Researcher: How does a helix cover exposed hydrophobic side chains while satisfying the polar groups between them? That is the problem on this carrier domain-containing protein from Streptomycetaceae.

The target is: MTDPTEDIRRIWSTVLGTEVQDIDVNFFDAGGHSLLVMVLQEHLEELAVREIALEDLFEHPTIRAQAGLLAGGPATGAVPDAGLGARDRSQLLGRNRSETVEDRA

The starting 74-residue minibinder is: SYFGRKRVKVFSLLYEHIVKRPVEAGAPREVIERNRNIIRGAYEILARFIDESGIPELEEAKRMAKRILEKALA

In silico complex, binder last:
């Protein structure tokens, strides 16, 4: 899979029922909600021909980020033993900064 | 059931990403309030889906989602 950005844009437009032009818009700002994330997951799994974790969609909430997720996918397929620990590490970047500020306040 | 569990998990992830973490990150109040409206609407859709299903096993999922909503609105 070369660059899935346009395919993902079309999927978002289908799922949200409206044309999505801005590839940097957050899915939830574009009108998405929790049930639509499940529909989005199914379409993206069909595109990528692999399983995609729900957590990954929340960590990659834009078309651009999801294009990177799909294009940079596993070398030979998903590693199913990458449990919550691996996802926790990749997700902590923004939270570390926020928690520090909250503590000082 | 697996079906109810997945819906609760997705709803919990929604709460975490658009309310809990933005609050912890110090997001503007307007953003938090907008996101609370989003999750309130998502709950109403989920609850209606469960009510219309008539599946007793999903009543627990609805209660769990309601508790998550209450945290989001506090």
């Amino acid at each position: 899979m070369t660059d899935p950005t346009e395919d993902i844009r079309r999927i978002w437009s289908t799922v949200l029922g409206t044309e999505v032009q801005d590839i940097d818009v957050n899915f939830f700002d574009a009108g998405g909600h929790s049930l639509l994330v499940m529909v989005l997951q199914e379409h993206l799994e069909e595109l990528a021909v692999r399983e995609i974790a729900l957590e990954d969609l929340f960590e990659h909430p834009t078309i651009r980020a999801q294009a990177g997720l799909l294009a940079g996918g596993p070398a030979t397929g998903a590693v199913p033993d990458a449990g919550l620990g691996a996802r926790d590490r990749s997700q902590l970047l923004g939270r570390n900064r926020s928690e520090t500020v909250e503590d000082r306040a | 059931s697996y079906f109810g569990r997945k819906r609760v998990k997705v709803f919990s992830l929604l709460y975490e990403h658009i309310v809990k973490r933005p609050v912890e990150a110090g997001a503007p109040r307007e953003v938090i309030e907008r996101n609370r409206n989003i999750i309130r609407g998502a709950y109403e859709i989920l609850a209606r889906f469960i009510d219309e299903s008539g599946i007793p096993e999903l009543e627990e999922a609805k209660r769990m989602a309601k508790r998550i909503l209450e945290k989001a609105l506090a």

Modeller: Every structure and outcome here is computed rather than measured. Each trial is compared with the template, the best design so far.

Researcher: Binder R21, on helix 1, has no steady target contact. What does R21W do to affinity?

Modeller: It lowers predicted affinity sharply. The variant cannot be placed reliably on the target, so contacts offer no explanation.

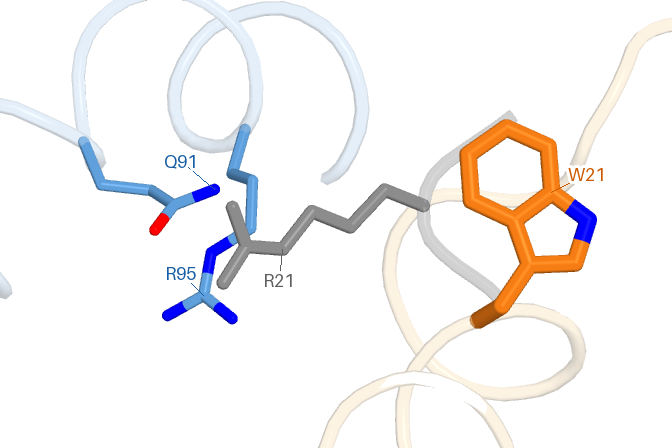
R21W overlaid on the template's pose near target Q91 and R95, with the old side chain gray, the new orange and target residues blue. Dashes in these pictures mark polar contacts in a single prediction; the text goes by what most predictions agree on, which may be fewer bonds.

Researcher: R7, on helix 1, lies against target L35 and M38. Does R7Q enhance affinity?

Modeller: Yes, predicted affinity is greatly enhanced, and this becomes the template. Glutamine keeps those contacts and hydrogen-bonds to the side chain and backbone of target S34, while binder F3 gains target L35 and M38. A shorter, neutral amide probably suits this partly hydrophobic spot.

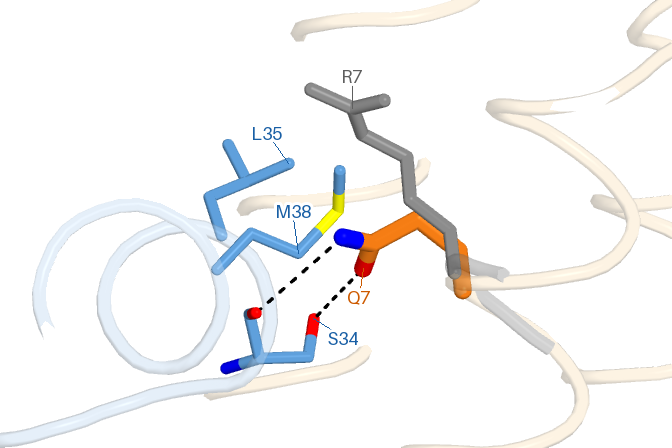
R7Q with target S34, L35 and M38.

Researcher: On helix 1, Y2 has no steady contact, Q7 bonds to target S34, and H17 touches target F58 and bonds to E59. Does Y2P with Q7L and H17N bind more tightly or loosely?

Modeller: Far more loosely, as modelled. The pose shifts, with P2 still unengaged, L7 touching only target M38, and N17 only target F58. Lost hydrogen bonds may matter, but no change is isolated.

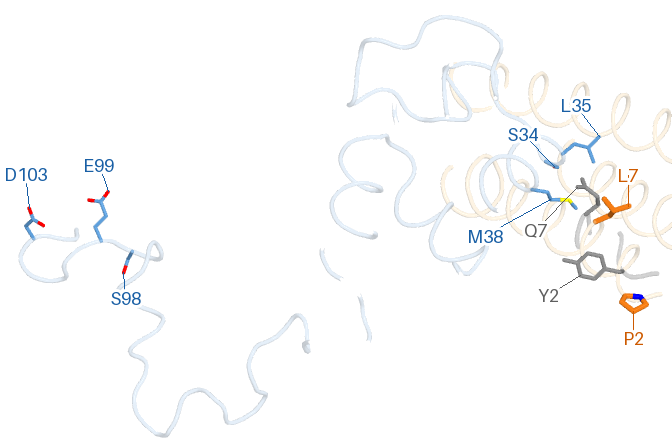
Q7L and Y2P, with target residues including S34, L35 and M38.

Researcher: V10, on helix 1, meets target S34, V37, L54 and F58. Is V10S good or bad for binding?

Modeller: Good, by prediction, and it is carried forward. In a shifted pose, serine touches target M38 and bonds to the S34 backbone, while binder Q7 loses its bonds there. Binder R34 gains a salt bridge to target D29, so the benefit may come from the overall repositioning.

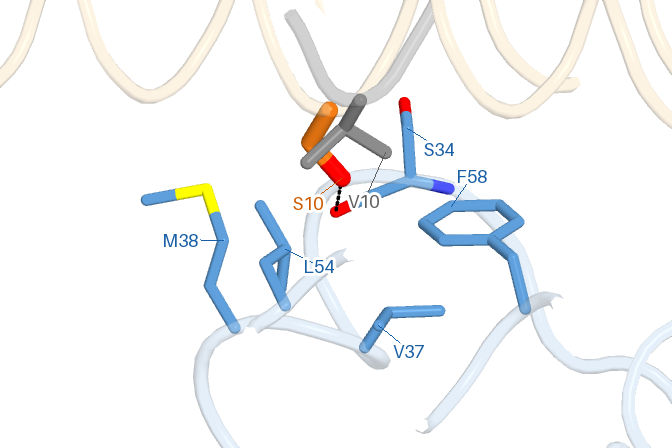
V10S with target S34, V37, M38, L54 and F58.

Researcher: I18, on helix 1, grazes target F28. Would one expect I18Y to bind less well?

Modeller: Yes, much weaker binding is expected. Tyrosine rests against target F28 and bonds to N26, but the pose moves. Binder Q7 regains its bonds to target S34, while binder S10 and H17 lose their hydrogen bonds. The larger ring may conflict with this template's seating.

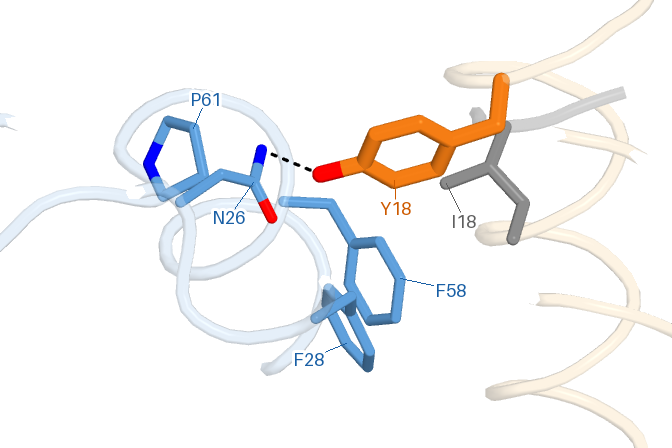
I18Y with target N26, F28, F58 and P61.

Researcher: Binder I38, on helix 2, only brushes target F28 and D29. Is I38M likely to hurt?

Modeller: Yes, it is predicted to hurt. Methionine makes fuller contact with target F28, which does not explain the decline.

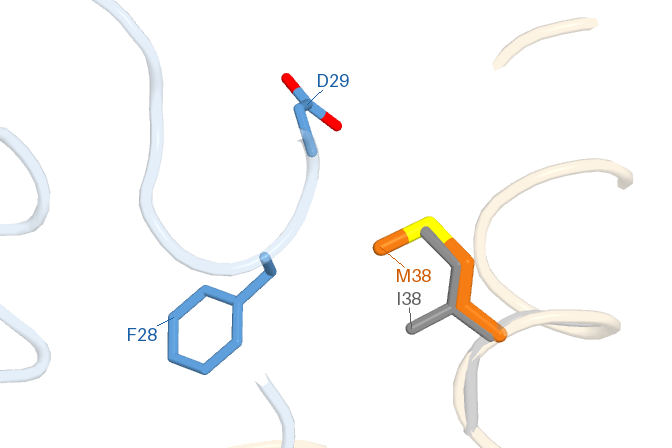
I38M with target F28 and D29.

Researcher: A42, on helix 2, just reaches target H33 and S34. What does A42N do to affinity?

Modeller: It lowers predicted affinity. Asparagine leans on target H33 and bonds to the side chain and backbone of S34, but the pose shifts. Accommodating its bulk may cost more than the bonds return.

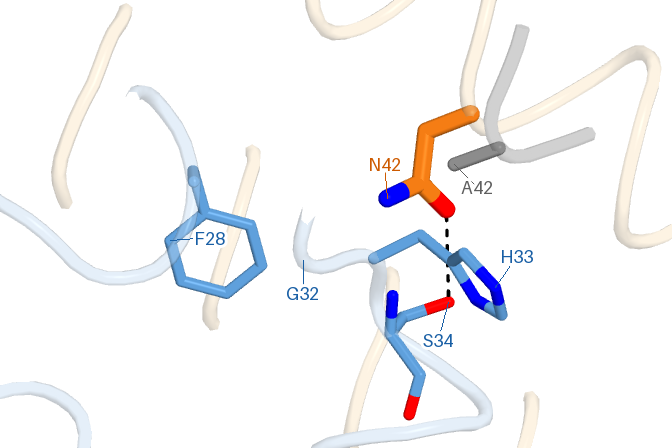
A42N with target F28, G32, H33 and S34.

Researcher: Binder H17 contacts target F58 and E59. On helix 2, R34 pairs with target D29 and L46 touches target L35. Do H17I, R34Y and L46E together enhance affinity?

Modeller: No, predicted affinity is greatly diminished, and the pose shifts. I17 loses the bond to target E59, Y34 trades the salt bridge for a hydrogen bond, and E46 bonds to target S34 and the L35 backbone. Placing a charge beside that leucine could be costly, though the effects cannot be separated.

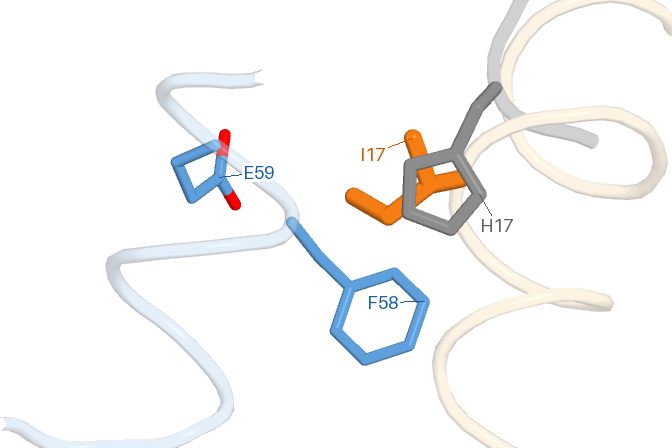
H17I with target F58 and E59.

Researcher: L14, on helix 1, sits against target F28 and F58. Does L14I bind more tightly or loosely?

Modeller: Far more loosely in the prediction, with no dependable pose. Isoleucine branches nearer the backbone, suggesting that these rings need leucine's shape as well as its hydrophobicity.

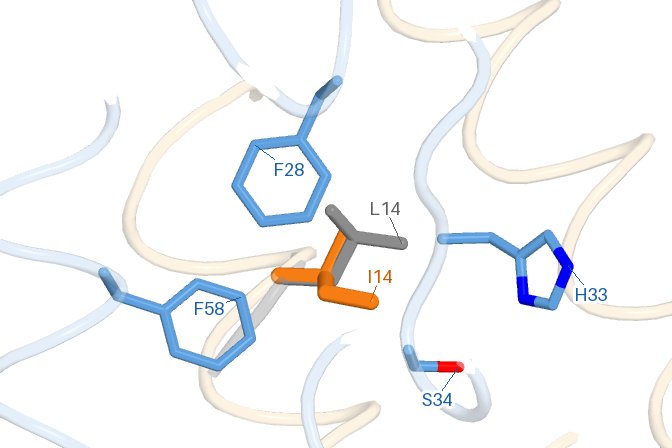
L14I overlaid on the template's pose, with target F28, H33, S34 and F58.

Researcher: Binder S10 bonds to target S34, while I18 and I38 skim target F28. Are S10V, I18Y and I38M together good or bad for binding?

Modeller: Good, as computed, and all three enter the template. V10 contacts target S34, V37 and L54. Y18 bonds to target N26 and meets F28 and F58, and binder M38 also touches target F28. Binder Q7 recovers its bonds to target S34. I18Y and I38M each hurt alone, and valine earlier ranked below serine, so the changes appear interdependent. Perhaps valine suits the seating that tyrosine favors, in which serine loses its bond.

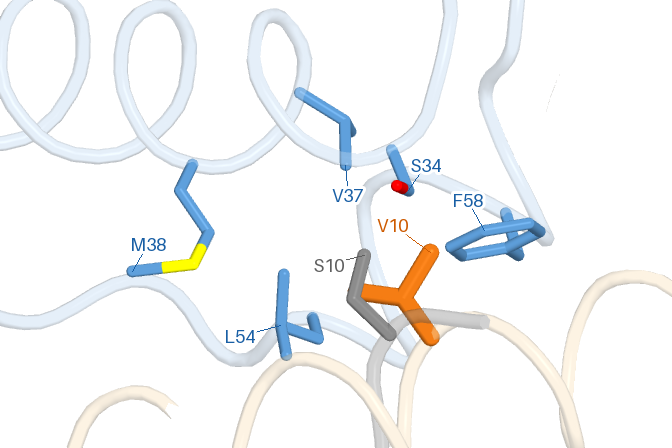
S10V with target S34, V37, M38, L54 and F58.

Researcher: Binder H17 now touches target F58 and E59, bonding to the F58 backbone. Would one expect H17F to bind less well?

Modeller: No, comparable binding is expected, and the template stays. Phenylalanine loses the bond but keeps both neighbors, so ring contact may suffice.

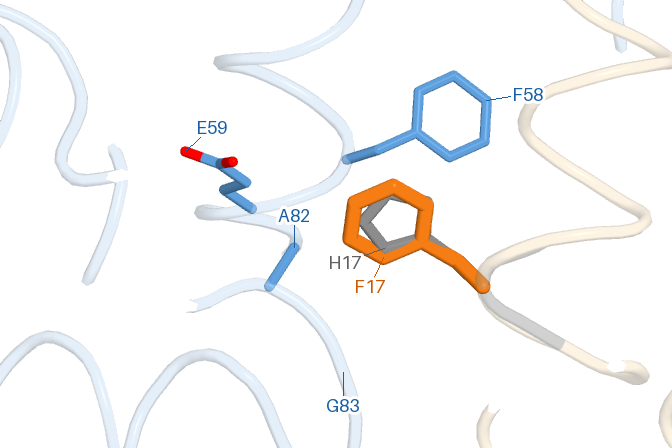
H17F with target F58, E59, A82 and G83.

Researcher: Binder Q7 bonds to target S34 and H17 to target F58, while I39, on helix 2, has no lasting contact. Are Q7L, H17N and I39L likely to hurt?

Modeller: Yes, predicted binding suffers greatly. The pose shifts, those bonds vanish, and L39 stays unengaged. L7 retains only target M38, and N17 only target F58. Both trials containing Q7L and H17N fare badly, casting suspicion on the pair without singling out either.

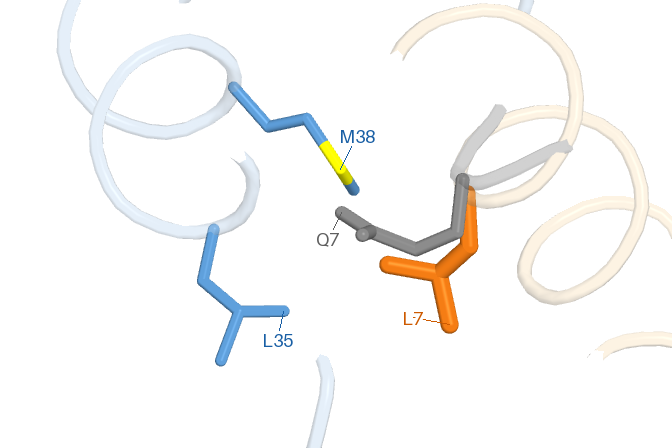
Q7L with target L35 and M38.

Researcher: F3, on helix 1, covers target L35 and M38. What does F3L do to affinity?

Modeller: Predicted affinity holds steady, so F3 stays. Leucine keeps target M38, while binder Q7 and L46 pick up target L35, possibly compensating.

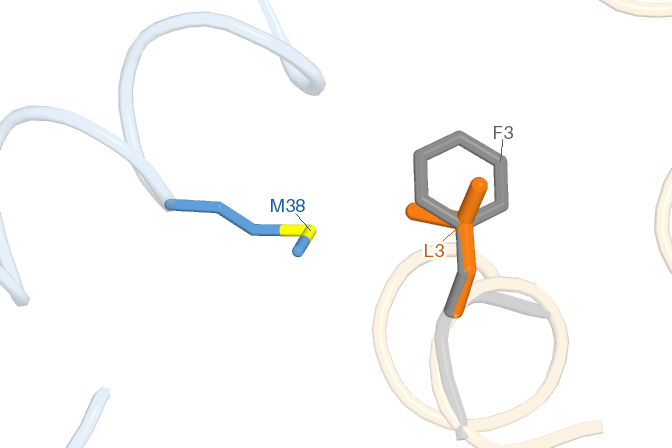
F3L with target M38.

Researcher: F49, on helix 2, touches target L35. Does F49M enhance affinity?

Modeller: No, modelled affinity is comparable, and F49 remains. Methionine makes the same contact, so an aromatic ring seems unnecessary.

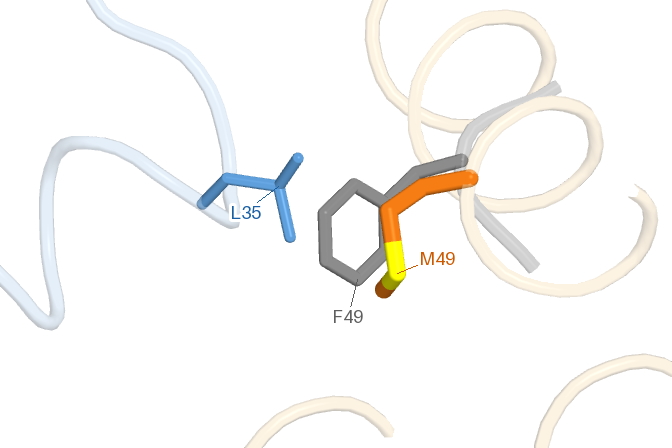
F49M with target L35.

Researcher: On helix 1, K6 bonds to target Q41 and touches M38 and L54, while L13 meets target L54, E55 and F58. On helix 2, I45 contacts target H33 and L35. Does K6F with L13V and I45L bind more tightly or loosely?

Modeller: Far more loosely, by prediction. In a shifted pose, F6 touches target V37 and M38 without the Q41 bond, V13 keeps only target F58, and L45 only target H33. Lost reach and hydrogen bonding are plausible causes, but the blame cannot be divided.

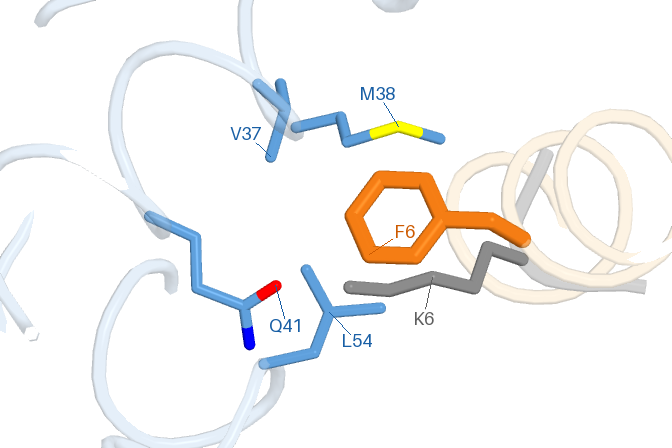
K6F with target V37, M38, Q41 and L54.

Researcher: K71, on helix 3, makes no persistent target contact. Is K71E good or bad for binding?

Modeller: Neither, as predicted, and the template stands. Glutamate is equally unengaged, which probably explains why reversing the charge matters little.

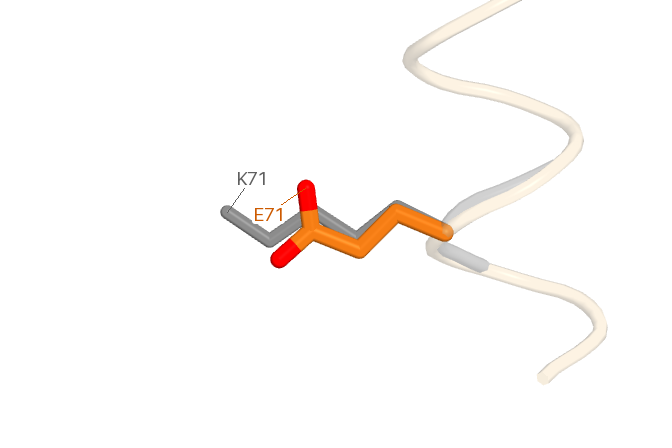
K71E, with no target residue close enough to draw.

Researcher: Which design is best overall?

Modeller: The one carrying R7Q, I18Y and I38M, with valine back at position 10. It has a confidently modelled interface and is predicted to bind far better than the start.

Its sequence is: SYFGRKQVKVFSLLYEHYVKRPVEAGAPREVIERNRNMIRGAYEILARFIDESGIPELEEAKRMAKRILEKALA

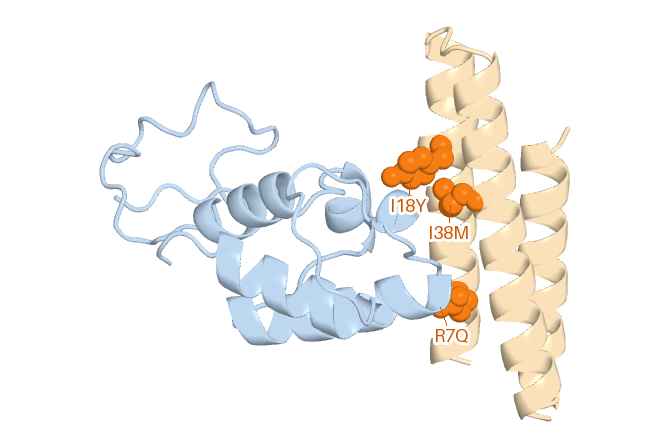
The final complex, with the target pale blue, the binder pale orange and side chains differing from the start as orange spheres.

Researcher: What does this target want from a binder?

Modeller: The predictions favor an interface carried by helix 1. Its hydrophobic V10, L13 and L14 cover target V37, L54, F58 and F28. Around them, polar side chains find partners: binder K6 with target Q41, K9 with target E55, R21 with target E59 and, best supported, Q7 with target S34. Binder Y18 and M38 are favored beside target F28, but only in combination with V10 among these trials.

Binder F3, I45 and F49 cover target L35. Position 3 tolerates leucine, 49 methionine and 17 phenylalanine. The predictions argue against isoleucine at 14, tryptophan at 21, asparagine at 42, and combinations that strip the polar contacts from 6 or 7. They favor judging each new hydrogen bond by what happens to the rest of the interface.